Interviewer: The target is a helix-turn-helix DNA binding domain protein.

Target sequence: MRATSDPLTDAENTELDEALQAVRRAEQALVRAQAHLNRTAGRIGSADRYGQKAAVGRRVGWSRQHVTTLANAYRAGELDQEESEAA

Starting binder sequence: SREIVRAFKELAESAGAVSSGNNYLIRLSDGQLLSFLAAASSGPDGKIFMALQTEEPDDSPLMKAAREAQKSGSREAYEDFLREMREFLRAQ

Modelled complex:
């Protein structure tokens, strides 16, 4: 075993750095997808039709109150920021 | 109301969150994910919009505080929720 001041080799450090960057990129993609889902659920849940919020909640696995929060945020314009990136 | 939303944003940032608009995602030390939306409307008593998703049990202190804040809408309930989230993230 070679003795160094760093117990990991340069190759091992590089492999870990690349894996960490891949995790970070996946997290970025996930938060963008969650933002899109929240806007979509808010938009559909804000439709003025009977049972819409409950139907969205059943489809996505959220409580009716959760969907109500999203619908209200959508109407207030607070879910706008990331829709244009989806192209 | 914007003060409270800013406090949630700053807490998320200090915990290493990634964000998209008003949506935040935090990877916890056990590999679980905490995500939330935090926003406030304008107006004399601007409304706070908070939605939290975690794998924490529904009866955990964090999830109870989140539901109470959504139900009551009061500043005190959101301040309690902020305190519970700060404690939860510190314990991670």
């Amino acid at each position: 075993m070679r003795a160094t001041s760093d117990p990991l080799t340069d190759a091992e450090n590089t492999e870990l750095d690349e894996a960490l960057q891949a995790v970070r990129r996946a997290e970025q993609a996930l938060v963008r997808a969650q933002a899109h889902l929240n806007r979509t659920a808010g938009r559909i849940g804000s439709a003025d039709r009977y049972g819409q919020k409950a139907a969205v909640g059943r489809r996505v696995g959220w409580s009716r109150q959760h969907v109500t929060t999203l619908a209200n945020a959508y109407r207030a314009g607070e879910l706008d920021q990331e829709e244009s990136e989806a192209a | 109301s914007r003060e409270i939303v800013r406090a949630f944003k700053e807490l998320a940032e200090s915990a290493g969150a990634v964000s998209s608009g008003n949506n935040y995602l935090i990877r916890l030390s056990d590999g679980q994910l905490l995500s939330f939306l935090a926003a406030a409307s304008s107006g004399p008593d601007g409304k706070i919009f908070m939605a939290l998703q975690t794998e924490e049990p529904d009866d955990s202190p964090l999830m109870k505080a989140a539901r109470e804040a959504q139900k009551s809408g009061s500043r005190e309930a959101y301040e309690d929720f902020l305190r519970e989230m700060r404690e939860f993230l510190r314990a991670q």

Designer: Every structure here is predicted, and every verdict on binding is computed from those structures rather than measured.

Interviewer: The first step is V18->Q on the binder. Is it an upgrade?

Designer: No, it is predicted to be more of a sidegrade. V18, on the binder's first strand, rests against the target's E27 and V31. Glutamine keeps both, reaches the target's R24 and Q28, and hydrogen bonds to the R24 backbone. The cost of pulling a flexible, polar side chain out of water may cancel those gains. The starting design remains the template, the best design so far and the base for the next edit.

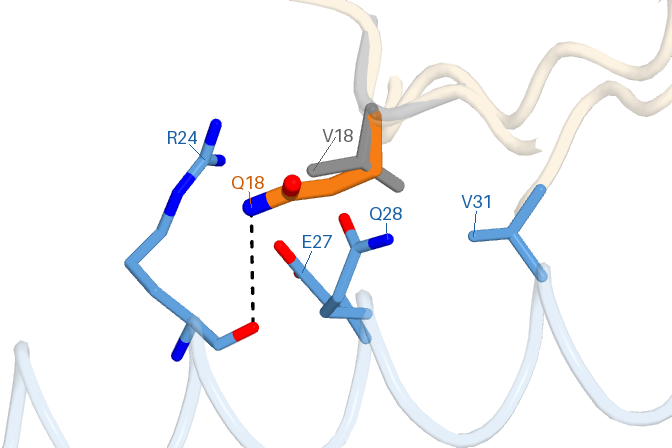
The V18->Q edit, with the old side chain in gray, the new one in orange, and target residues R24, E27, Q28 and V31 in blue. The close-ups each come from a single predicted structure, whose polar contacts are dashed; some don't hold up in repeat predictions, and the text doesn't count them.

Interviewer: Does A51->I sacrifice binding strength?

Designer: No, predicted strength improves greatly. On the binder's fourth strand, A51 meets only the target's H66, while isoleucine also reaches T69 and L70. Nearby, the binder's Q53 shifts from the target's W62 to H66. The larger, branched hydrophobic side chain probably fills space against this target helix that alanine leaves empty. This variant becomes the template.

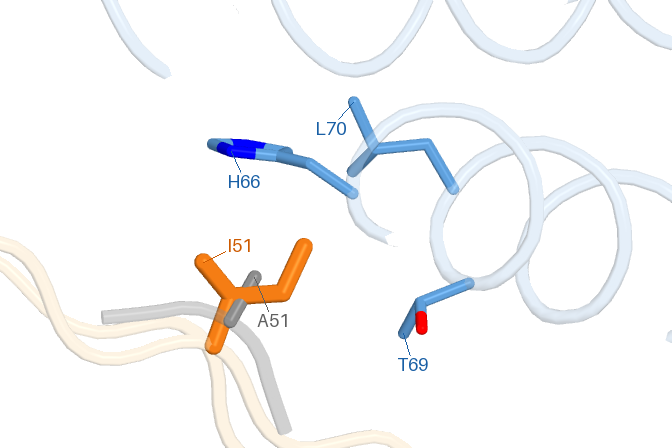
The A51->I edit beside target residues H66, T69 and L70.

Interviewer: Will L33->F let the binder engage the target more strongly?

Designer: No, it is expected to engage about as strongly. The binder's L33, on the third strand, only grazes the target's L30, and phenylalanine lies against the target's E27 instead. Trading a marginal hydrophobic contact for a ring beside a charged residue seems to offer little. The template keeps leucine.

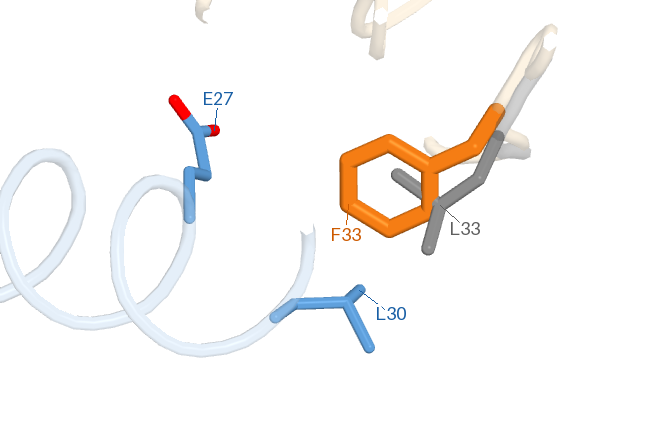
The L33->F edit with target residues E27 and L30.

Interviewer: Compared with the template, does the L25->F version have improved binding?

Designer: No, predicted binding declines sharply. The binder's L25, on the second strand, nestles among the target's E27, L30 and V31. With phenylalanine, the complex has no reliable predicted arrangement, so there are no new contacts to trust. A plausible reading is that the site suits leucine's shape and accommodates a rigid ring poorly. Leucine stays.

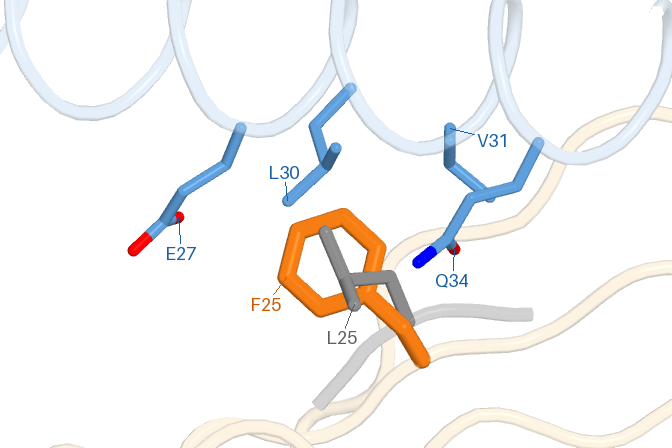
The L25->F edit with target residues E27, L30, V31 and Q34.

Interviewer: How would K9->H change the binder's engagement with the target?

Designer: It weakens the modelled engagement severely. K9 sits on the binder's first helix and has no consistent contact with the target, yet the histidine variant cannot be placed with confidence. The contacts don't explain this. Lost positive charge or a less stable helix could matter, but both are guesses. The edit is dropped.

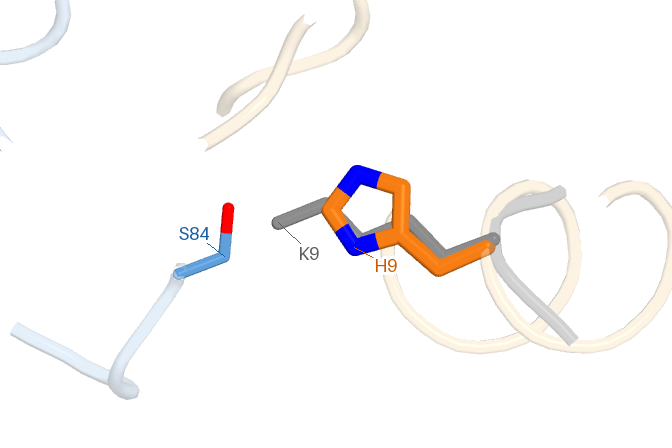
The K9->H variant laid onto the earlier design's pose, with target residue S84.

Interviewer: Compare the G16->D variant with the template: which binds more tightly?

Designer: The template does, by a wide predicted margin. G16, in a binder loop, hydrogen bonds through its backbone to the target's R24. Aspartate might seem a natural partner for arginine, but the variant's position on the target becomes uncertain. Glycine permits backbone angles that strain other residues, and this loop may need that freedom. Glycine is kept.

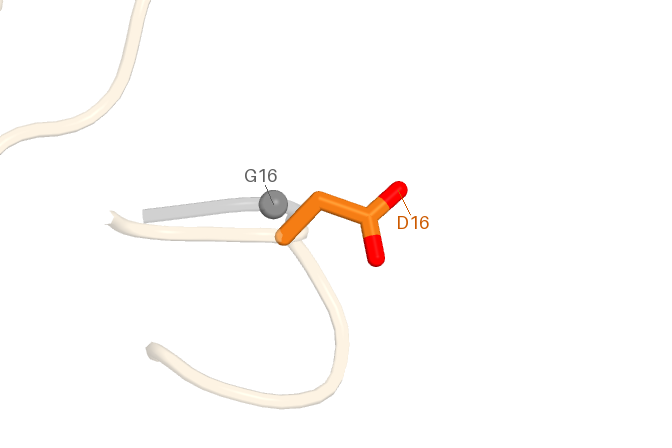
The G16->D variant laid onto the earlier design's pose, with no target residue close enough to draw.

Interviewer: Is A39->S an upgrade?

Designer: No, it is a predicted downgrade. On the binder's third strand, alanine and serine both sit against the target's E78. The added hydroxyl gains no hydrogen bond to the target, so it may be giving up water without compensation. The template retains alanine.

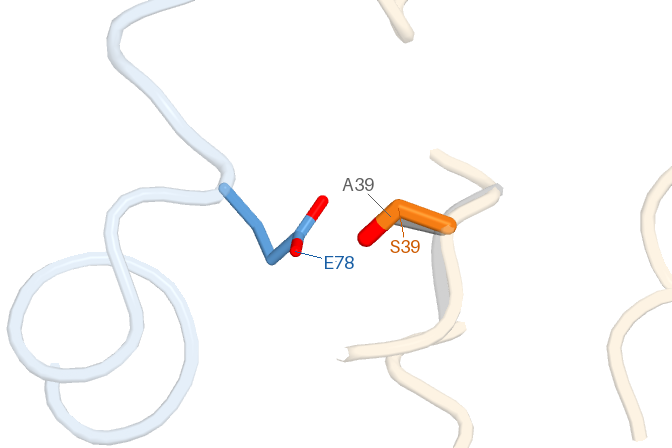
The A39->S edit next to target residue E78.

Interviewer: Does M50->F give up any binding strength?

Designer: No, computed strength improves. Methionine and phenylalanine alike only brush the target's T69 from the binder's fourth strand, and a hydrogen bond from the binder's S35 to the target's Q34 is lost. The contacts therefore don't account for the gain, though the ring might steady the binder's own fold. The edit joins the template.

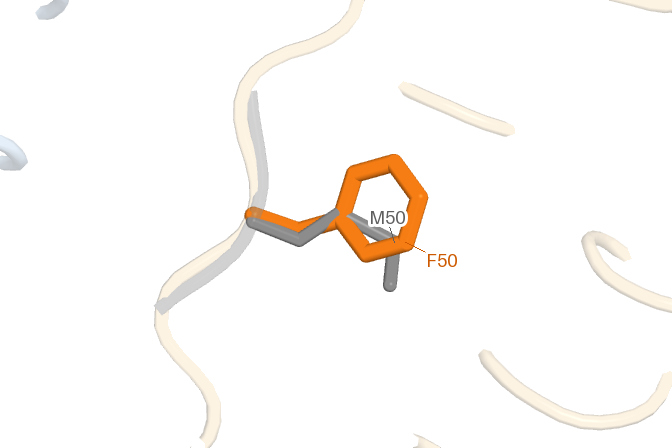
The M50->F edit, with no target residue near enough to show.

Interviewer: Will N23->Q/A66->Y let the binder hold the target more strongly?

Designer: Yes, more strongly, according to the prediction. The binder's N23, on the second strand, touches the target's A35 and hydrogen bonds to N38. Glutamine, one carbon longer, keeps these, adds contact with the target's V31 and Q34, and hydrogen bonds to Q34. Position 66, on the binder's second helix, makes no lasting target contact as either residue. Glutamine's reach is a tempting explanation, but the edits come together, so neither can take the credit alone. Both enter the template.

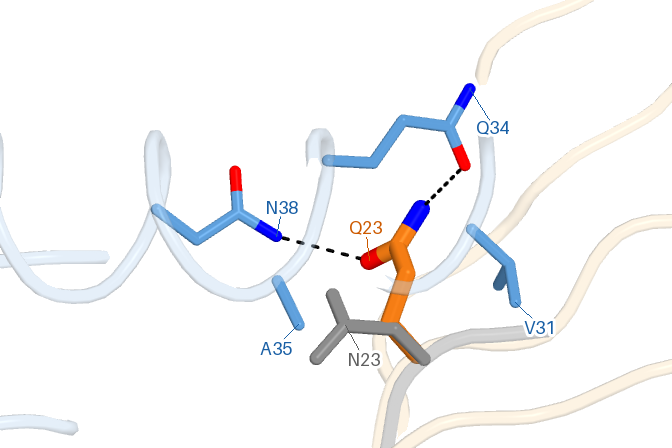
The N23->Q edit with target residues V31, Q34, A35 and N38.

Interviewer: Set against the template, does R27->K improve binding?

Designer: No, binding is predicted to decline. The binder's R27, on the second strand, lies against the target's E27 and forms a salt bridge with it. Lysine keeps the charge but loses the bridge, only skimming the target's V23 and E27. Arginine's length and broad charged tip probably make the pairing possible, and it stays.

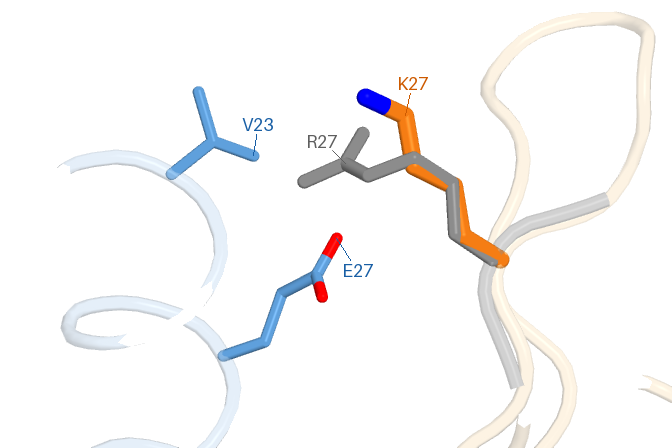
The binder's R27->K edit with target residues V23 and E27.

Interviewer: What would L25->Y do to engagement with the target?

Designer: It greatly weakens predicted engagement. Tyrosine meets the same target residues as leucine, E27, L30 and V31, and the binder's S35 regains its hydrogen bond to the target's Q34, so the contacts alone don't show the problem. Since phenylalanine also fares badly here, the ring's bulk or shape is a likelier cause than the hydroxyl. The template is unchanged.

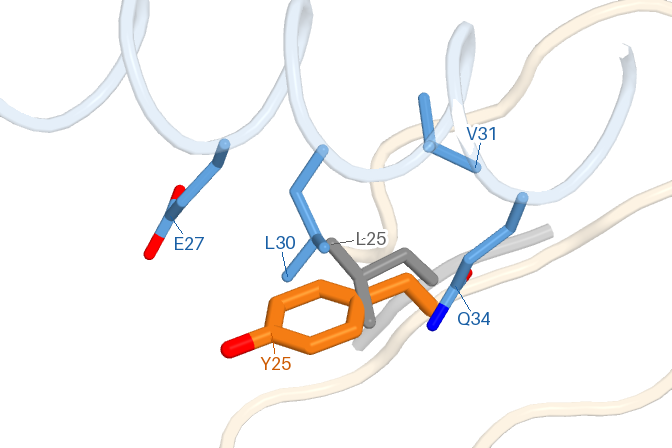
The L25->Y edit among target residues E27, L30, V31 and Q34.

Interviewer: Between the A17->I variant and the template, which binds more tightly?

Designer: The template is predicted to bind far more tightly. The binder's loop residue A17 makes glancing contact with the target's R24. Isoleucine has no stable target contact, and the neighbouring G16 loses its backbone hydrogen bond to R24. A bulky, branched side chain may distort the loop, which would fit the sensitivity at position 16. Alanine remains.

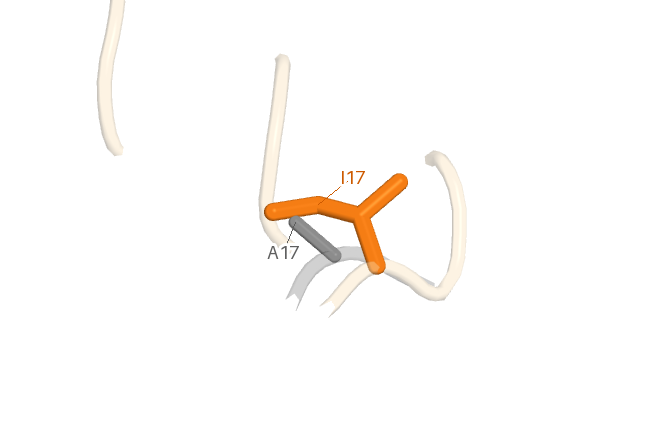
The A17->I edit, with no target residue within drawing range.

Interviewer: Is F49->Y an upgrade?

Designer: No, it is modelled as a sidegrade. From the binder's fourth strand, either ring lies across the target's N72, A73, A76 and E78. The shared ring appears to do the work, with the hydroxyl tolerated but adding nothing evident. The template keeps phenylalanine.

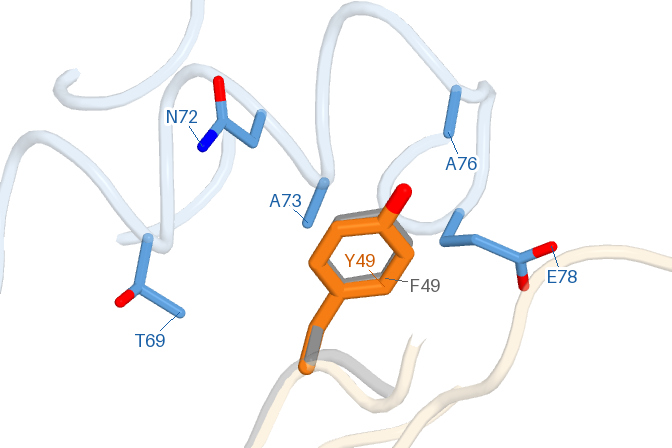
The F49->Y edit with target residues T69, N72, A73, A76 and E78.

Interviewer: Does R6->E sacrifice binding strength?

Designer: No, predicted strength is preserved. Neither residue makes sustained contact with the target from the binder's first helix, which may be why the charge reversal is tolerated. Still, K9->H on the same helix shows that a lack of contact doesn't guarantee tolerance. The edit is not carried forward.

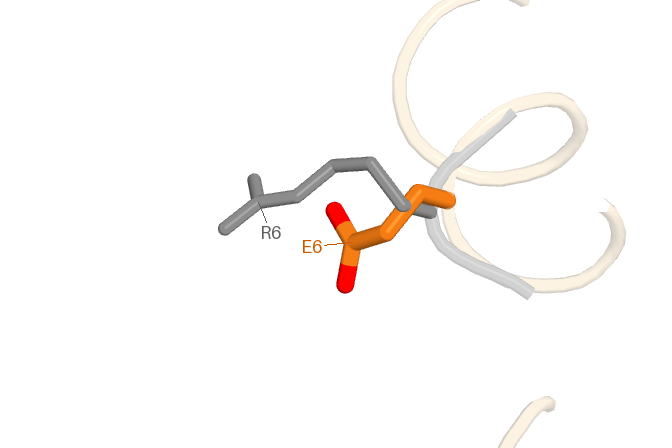
The R6->E edit, with no target residue close enough to appear.

Interviewer: Will A39->L make the binder engage more strongly?

Designer: No, it is expected to engage much less strongly. Leucine touches the target's E78 as alanine does, but its surroundings change. The binder's N22 loses a hydrogen bond to E78, and its F49 trades contact with E78 for the target's T69. A new backbone hydrogen bond from the binder's S42 to E78 apparently can't compensate. Together with the serine result, this suggests a site for something both small and nonpolar. Alanine stays.

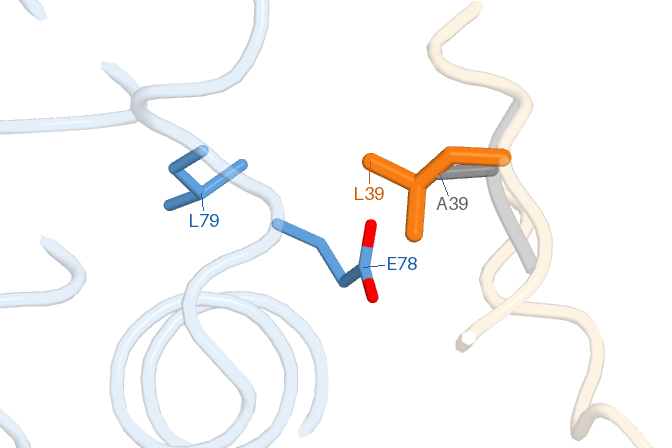
The A39->L edit beside target residues E78 and L79.

Interviewer: Relative to the template, does the N22->K version bind better?

Designer: No, computed binding declines. The binder's loop residue N22 hydrogen bonds to both the backbone and the side chain of the target's E78. Lysine keeps the backbone bond and replaces the other with a salt bridge. That bridge may be worth less than asparagine's compact fit, because holding a long, flexible side chain still has a cost. Asparagine is retained.

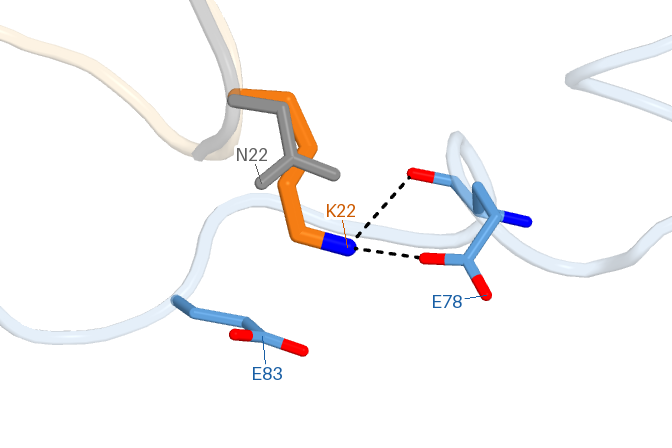
The N22->K edit with target residues E78 and E83.

Interviewer: Which design is best overall?

Designer: The one carrying N23->Q/M50->F/A51->I/A66->Y. It is predicted to bind far better than the start, and its interface is modelled with confidence.

Final binder sequence: SREIVRAFKELAESAGAVSSGNQYLIRLSDGQLLSFLAAASSGPDGKIFFILQTEEPDDSPLMKAYREAQKSGSREAYEDFLREMREFLRAQ

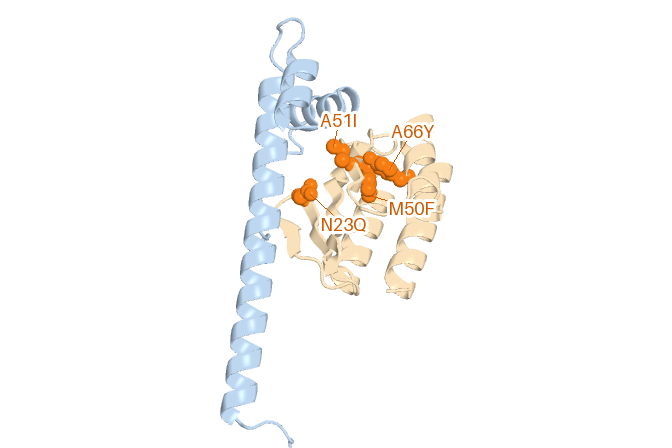
The whole final complex, with the target in pale blue, the binder in pale orange, and side chains that differ from the start as orange spheres.

Interviewer: What does this target want from a binder?

Designer: The predictions favor strands that present well-fitted side chains to the target's helices. Along the target's E27 to N38, that means leucine at binder position 25, valine or glutamine at 18, and arginine at 27 for the salt bridge. Glutamine at 23 bonds to the target's Q34 and N38, though its benefit is seen only together with tyrosine at binder position 66.

Along the target's H66 to E78, they favor isoleucine at binder position 51, the largest gain, and an aromatic ring at 49, with alanine at 39 and asparagine at 22 meeting the target's E78. Phenylalanine at binder position 50 helps for reasons the contacts leave open.

On the binder, the predictions argue against aromatic rings at 25, a polar or bulky residue at 39, lysine at 22 or 27, and histidine at 9. They also favor keeping G16 and A17 small, so that the loop's backbone can reach the target's R24.